# Designing a minibinder for a winged helix DNA-binding protein

The target is a winged helix DNA-binding protein from *Longibaculum muris*.

Target sequence: MTENKTLSNLSSVFDSATRIQIMASLTVSPLTYAQLKKICQVTDGKLFRHIDKLIEEGFIEFEKERNDDIKYKRHTIYQLTETGRDTFQQFMKLLMESMI

Starting binder sequence: MKELVKEIFEALFEGMEALKNGNPEEARKKLIRFLELMMKLVKESGNPSVEEVDKKLEKAMKEAKKPGDGEFIKLFPKAFVILVEILELIKKNQ

Predicted starting complex, target first:
Amino acid sequence: MTENKTLSNLSSVFDSATRIQIMASLTVSPLTYAQLKKICQVTDGKLFRHIDKLIEEGFIEFEKERNDDIKYKRHTIYQLTETGRDTFQQFMKLLMESMI
Amino acid sequence: MKELVKEIFEALFEGMEALKNGNPEEARKKLIRFLELMMKLVKESGNPSVEEVDKKLEKAMKEAKKPGDGEFIKLFPKAFVILVEILELIKKNQ
């Protein structure tokens, strides 16, 4: 449970438009790597870095498909963790409050 | 401006709620309103730095109005990122 209530203190994750786009997309539904790449329109190298940062912060997670060994990376499904969903909701709330 | 920002976030939250409730036509209506309000915010800001944002908003509006189900849902995350960009530009100029 977060008690820290400022936009600047919430997470460095939100310093990147790409990471914001990833998290916003995942609030709608889980998505594959390929879908995220199409949405974000960045190189694989940049996308891997953003995904790694989000996993490190505990905001997203992935599930392995039991029958998809060869194409695992491209078909890997990502979703928000409960922490990631809660933190993104707090980001939206704080962003709105900063403008009113 | 403060009232417009409130309306923008209300449209966003209502659209996301409509998606959760399985009401895609309501979600489309809220997406269109969300985009319209953002266009109004850009216009009221008077900031020349937002010209590229206008292009993104016009493209998103055209896509949101296309007939068909489900494809407009992908536009909510894109539209939210555009909103963040607009708000950051407004803050930077004040």

All structures and binding outcomes here are predictions from computer-built interfaces, and none has been measured.

## Variant 1

What verdict would you give the binder mutations F9->L and P77->K?

Strongly unfavourable: predicted binding falls far below the starting design, which remains the baseline. Originally, F9 in binder helix 1 rests against target L95 and M96, and P77 in helix 4 against target A24 and S25. Losing a ring or crowding in a long, charged chain could each hurt, but the variant has no reliable placement to inspect.

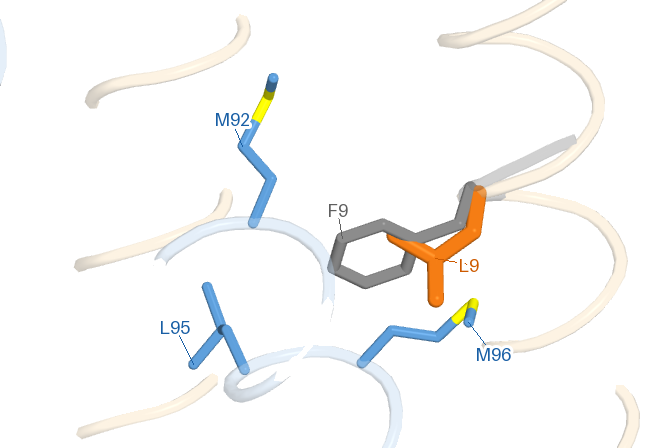
F9->L laid onto the earlier design's pose near target M92, L95 and M96, with the old side chain gray, the new one orange and target residues blue. In every panel, a dashed line is a polar contact in that particular model; the text goes by what most predictions agree on, which may be fewer bonds.

## Variant 2

Following L87->F, how does the binder compare with the baseline?

It is predicted to bind better and becomes the baseline. Both side chains reach from helix 4 to target L95 and M99, but the broader ring probably covers this hydrophobic patch more fully. Binder I73 also gains contact with target V28.

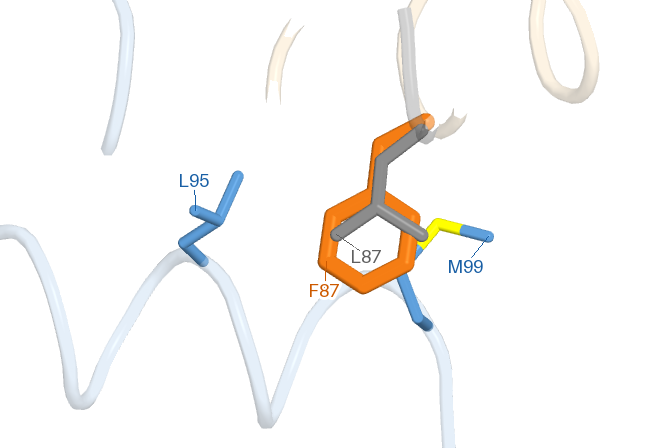
L87->F beside target L95 and M99.

## Variant 3

In which direction do K2->I, V5->I, F9->V and F87->A shift affinity?

Sharply downward, by prediction, with no dependable binding geometry. In the baseline, K2 touches target I100, V5 touches target M99, and the phenylalanines cover target M92, L95, M96 and M99. Shrinking both rings plausibly removes too much nonpolar surface, although no mutation is tested alone.

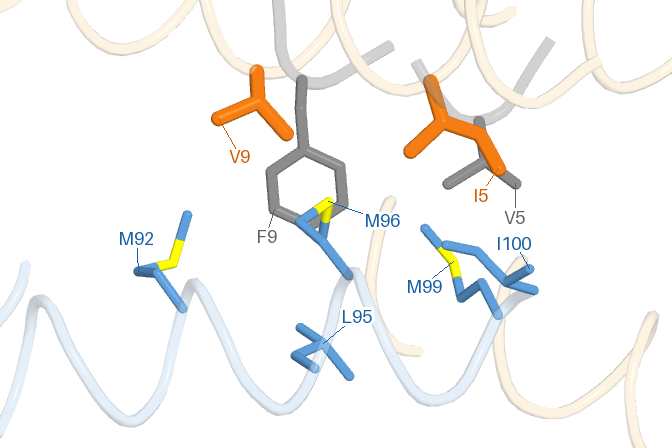
V5->I and F9->V near target M92, L95, M96, M99 and I100.

## Variant 4

How would you judge F9->Y, L19->N, I73->V and F87->L?

Unfavourable: predicted binding goes down. Y9 keeps target M96 but loses M92 and L95, and polar N19 only grazes target V28, where leucine sat against it. V73 retains target V28 and adds L31, while L87 keeps its partners but undoes the earlier helpful mutation. Thinner hydrophobic coverage may outweigh the gains.

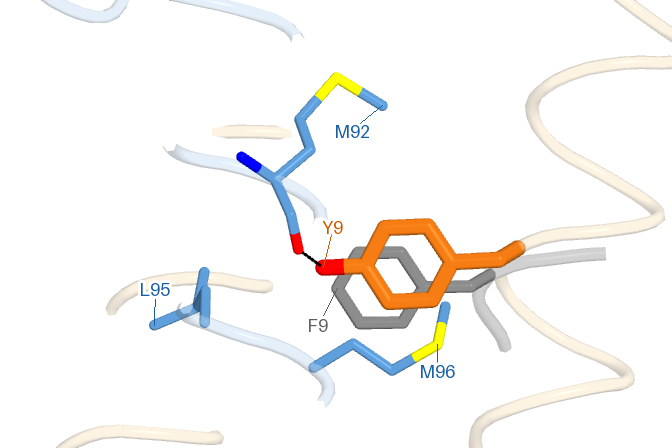
F9->Y beside target M92, L95 and M96.

## Variant 5

With K78->T and I90->W, how does binding compare with the baseline?

It is predicted to be far worse. T78 forms a hydrogen bond with target Q21, which lysine scarcely reached, and W90 keeps isoleucine's contact with target M99. However, binder K91 loses both M99 and its hydrogen bond to target S98. The bulky tryptophan may crowd this end of helix 4.

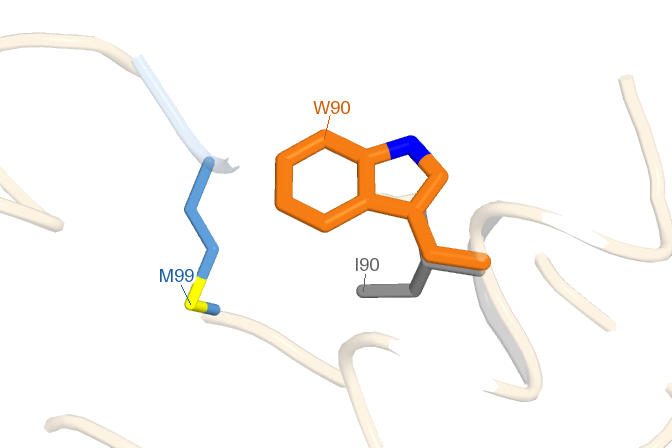
I90->W beside target M99.

## Variant 6

Which way does affinity move with M16->I, K78->R, F80->Q and K91->H?

Downward, in the prediction. F80 in helix 4 fills a hydrophobic pocket formed by target I20, F88, F91, M92 and L95. Polar Q80 merely brushes it, a likely source of the loss. I16 also loosens its hold on target V28, R78 makes only glancing contacts, and H91 hydrogen-bonds to the backbone of target S98 but loses M99.

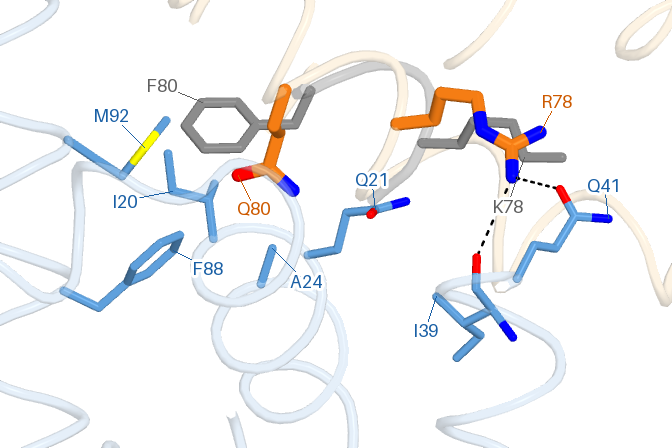
F80->Q and K78->R near target I20, Q21, A24, I39, Q41, F88 and M92.

## Variant 7

What is your verdict on V81->T?

Strongly unfavourable: predicted binding drops steeply. Both residues touch target I20 and Q21 from helix 4, so the contacts do not explain the result. Threonine resembles valine with a hydroxyl replacing a methyl, and burying that polar group without a partner may be costly.

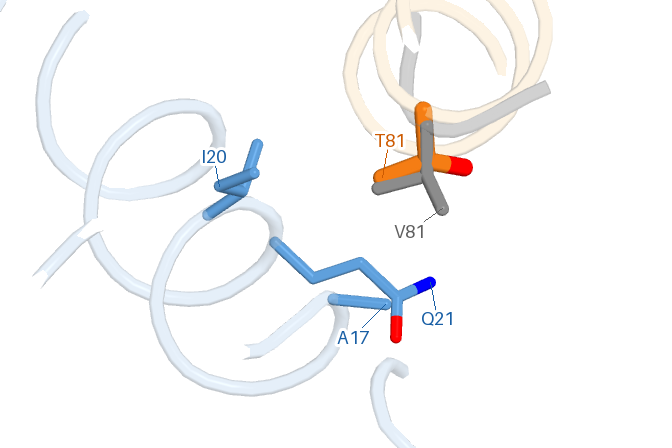
V81->T beside target A17, I20 and Q21.

## Variant 8

After S45->A and M61->E, how does the binder measure up to the baseline?

It is predicted to bind far worse. Neither position, in helices 2 and 3 respectively, consistently touches the target before or after. Elsewhere, binder K74 loses target I39 and binder I90 loses target M99, while other contacts appear. Replacing methionine with a charge might disturb the binder's fold, but the cause is unclear.

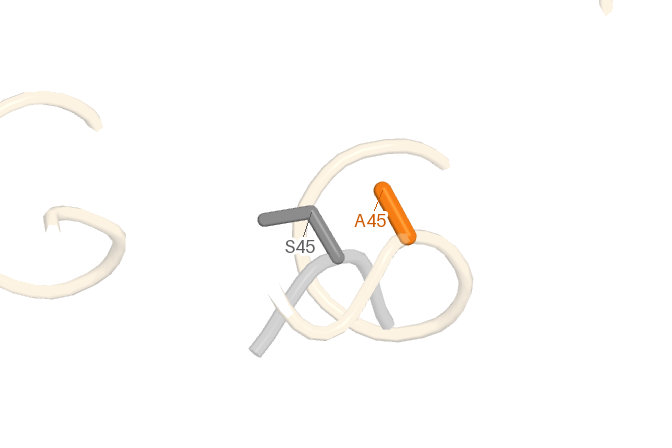
S45->A, with no target residue close enough to be drawn.

## Variant 9

Where do K74->Q and P77->F take affinity?

Far downward, as modelled. Q74 keeps target I39, and F77 keeps target A24 and S25. Further along helix 4, however, binder I90 and K91 lose target M99, and the hydrogen bond to target S98 disappears. A large ring against such small residues may shift the whole helix.

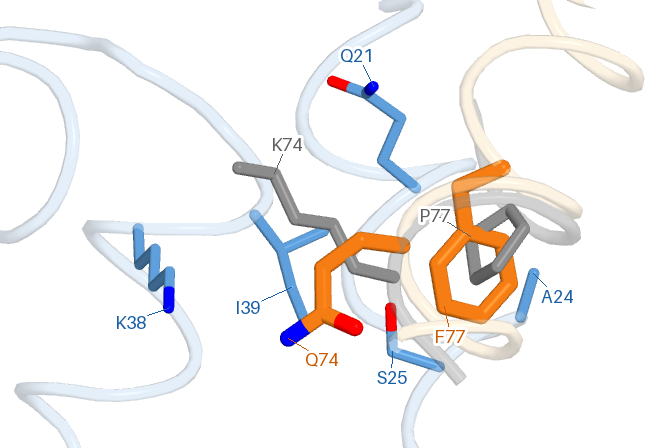
P77->F and K74->Q near target Q21, A24, S25, K38 and I39.

## Variant 10

How would you rate K2->P, L19->V, F80->L and V81->P?

Strongly unfavourable for predicted binding. P2 and V19 retain target I100 and V28 respectively, but L80 holds only target I20 and F88, losing F91, M92 and L95. Leucine seems to underfill the pocket. P81 adds target A17, yet a proline here may distort helix 4.

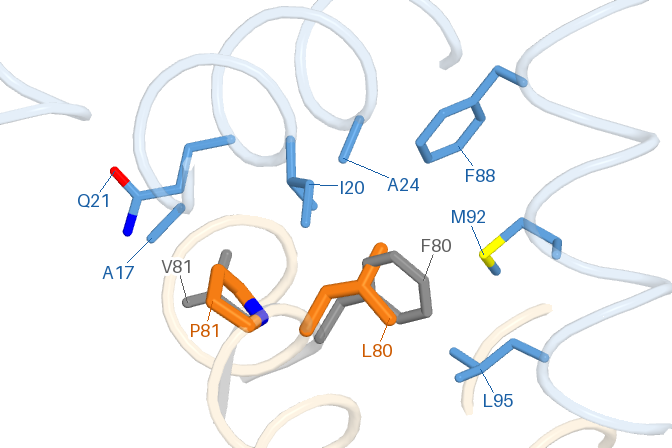
F80->L and V81->P near target A17, I20, Q21, F88, M92 and L95.

## Variant 11

Following F80->Y, F87->M, I90->L and K91->E, how does the binder compare with the baseline?

Its predicted binding is far worse. Y80 gains target A24 but loses I20, F91 and L95, suggesting that the pocket accommodates a hydroxyl poorly. M87 keeps its partners, but L90 scarcely reaches target M99, and E91 loses M99 while still hydrogen-bonding to target S98. Any of these mutations could contribute.

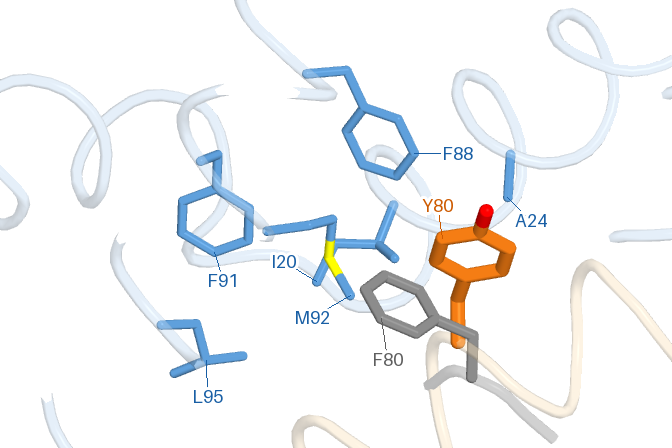
F80->Y among target I20, A24, F88, F91, M92 and L95.

## Variant 12

In which direction do K2->Y, P77->Y, F87->Y and K91->Q push affinity?

Steeply downward, by prediction, and no trustworthy complex emerges. The original residues meet target I100, A24 and S25, L95 and M99, and S98 and M99, respectively. Bulk at binder position 77 is again a suspect, but the new contacts cannot be assessed.

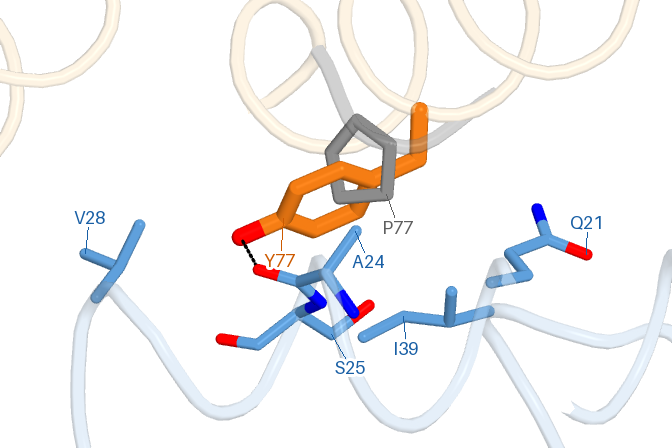
P77->Y near target Q21, A24, S25, V28 and I39.

## Variant 13

What verdict would you give F13->Y and D69->R?

Favourable: predicted binding goes up, and both mutations enter the baseline. Y13 in helix 1 preserves the ring's contact with target M92. Position 69 lies in a loop, without lasting target contact either way. The added hydroxyl or the reversed charge might help, but the contacts explain neither the gain nor which mutation supplies it.

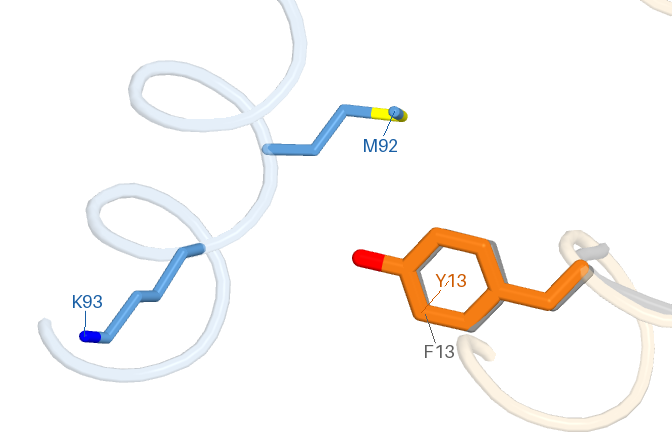
F13->Y beside target M92 and K93.

## Variant 14

With K6->V, how does the binder compare with the baseline?

It is predicted to bind comparably, so the baseline stands. Both residues only skim target I100 from helix 1, and binder V5 loses its contact with I100. This edge of the interface appears to gain little from a nonpolar replacement.

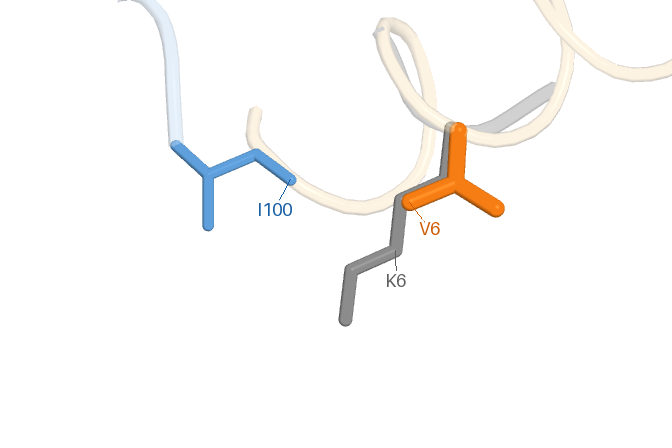
K6->V beside target I100.

## Variant 15

Which way does K2->E shift affinity?

Neither way: predicted affinity is about unchanged, and the mutation is not kept. Glutamate rests against target I100 as lysine does, while binder K6 replaces V5 as a partner of I100. Charge probably matters little because the contact is with an uncharged side chain.

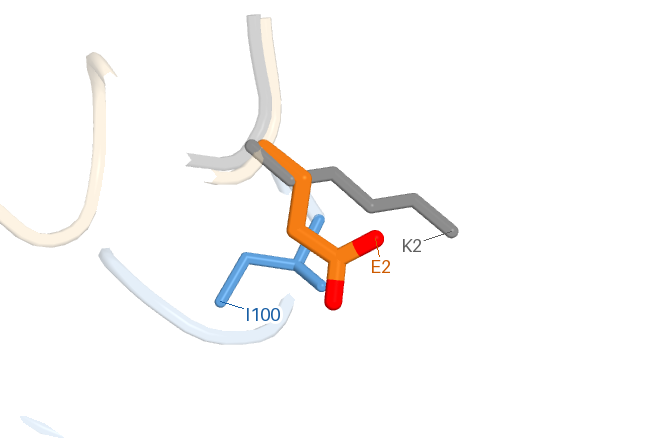
K2->E beside target I100.

## Variant 16

How would you judge V5->I, K20->R, F87->L and K91->Y?

Strongly unfavourable: predicted binding falls a long way. I5 and L87 keep their partners, though L87 gives up the favoured ring. R20 leaves the like-charged target R85 but also loses target V28. Y91 retains target M99 without the hydrogen bond to S98, and binder F80 loses target L95. These losses probably add up.

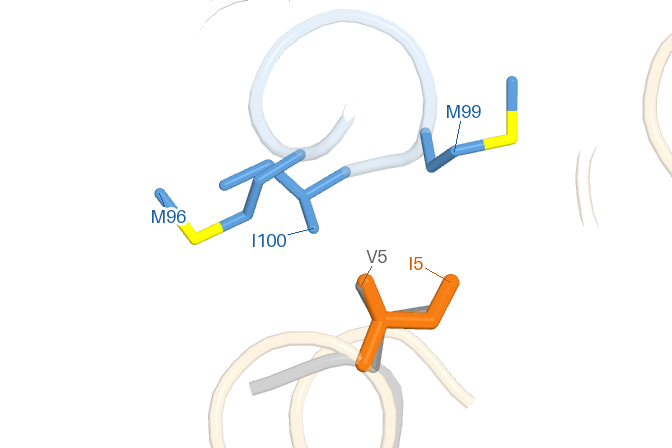
V5->I beside target M96, M99 and I100.

## Variant 17

Following K6->R, P24->N, S45->A and P77->S, how does the binder compare with the baseline?

It is predicted to bind better, and all these mutations join the baseline. Where proline simply rests against target Q21, A24 and S25, S77 hydrogen-bonds to Q21 and S25. Binder K20 also gains target T27, and binder I73 gains target S25.

R6 still only skims target I100, and positions 24 and 45 in helix 2 stay off the interface. Serine is therefore the likeliest contributor, though it is not tested alone. The presence of S45->A here also casts suspicion on M61->E in variant 8.

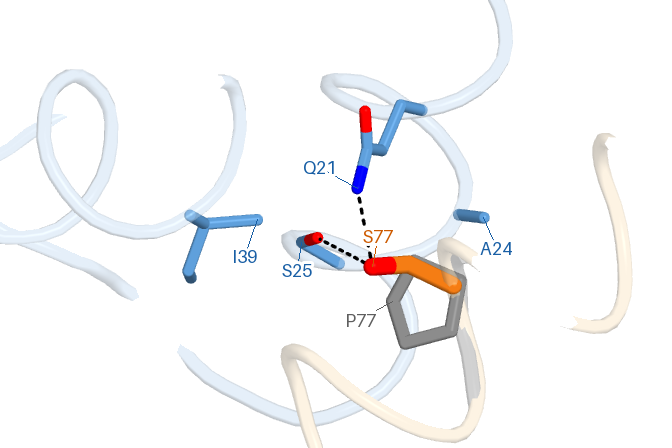
P77->S near target Q21, A24, S25 and I39.

## Variant 18

In which direction do K74->M, S77->G, F80->M and F87->Y move affinity?

Downward, by prediction. G77 cannot make serine's hydrogen bonds, M80 retains only target F91 and M92 in the pocket, and M74 keeps target I39 but loses Q41. Y87 adds target L7 and S98, while binder K91 loses its hydrogen bond to S98. The added contacts apparently do not compensate.

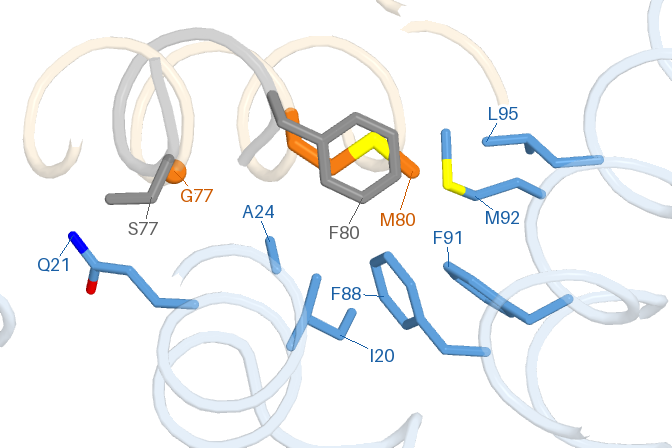
F80->M and S77->G near target I20, Q21, A24, F88, F91, M92 and L95.

## What this target wants from a binder

The best design is variant 17, carrying K6->R, F13->Y, P24->N, S45->A, D69->R, P77->S and L87->F. It is predicted to bind far better than the starting design, with a confidently modelled interface.

Final binder sequence: MKELVREIFEALYEGMEALKNGNNEEARKKLIRFLELMMKLVKEAGNPSVEEVDKKLEKAMKEAKKPGRGEFIKLFSKAFVILVEIFELIKKNQ

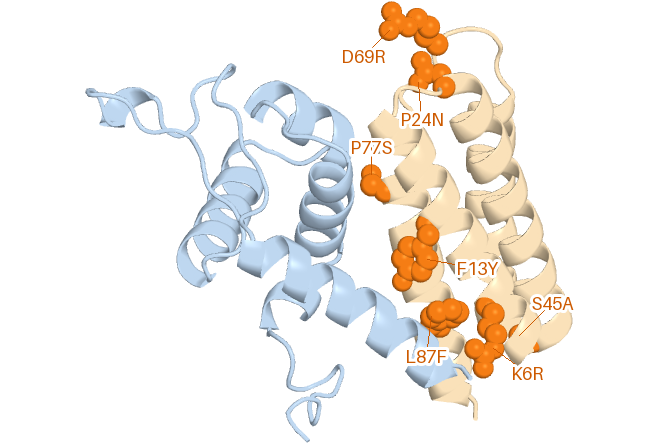
The whole final complex, with the target pale blue, the binder pale orange and side chains that differ from the start as orange spheres.

The predictions favour a largely hydrophobic face built from binder helices 1 and 4. F80 fills the pocket of target I20, F88, F91, M92 and L95, while F9, Y13 and F87 cover target M92, L95, M96 and M99. Single mutations support phenylalanine over leucine at 87 and valine over threonine at 81. Every variant replacing F9 or F80 fares worse, though always alongside other mutations.

Around this core, the predictions favour a small hydrogen-bonding side chain at binder position 77, facing target Q21 and S25. They also favour keeping binder L19 and I73 against target V28, I90 against target M99, and K91 bonded to target S98. The final model includes a salt bridge from binder E71 to target K38, whose contribution is untested. Binder positions 2 and 6 appear tolerant.

The predictions argue against smaller or more polar residues at 9 and 80, a hydroxyl or proline at 81, bulky side chains at 77 and 90, and possibly a charge at 61.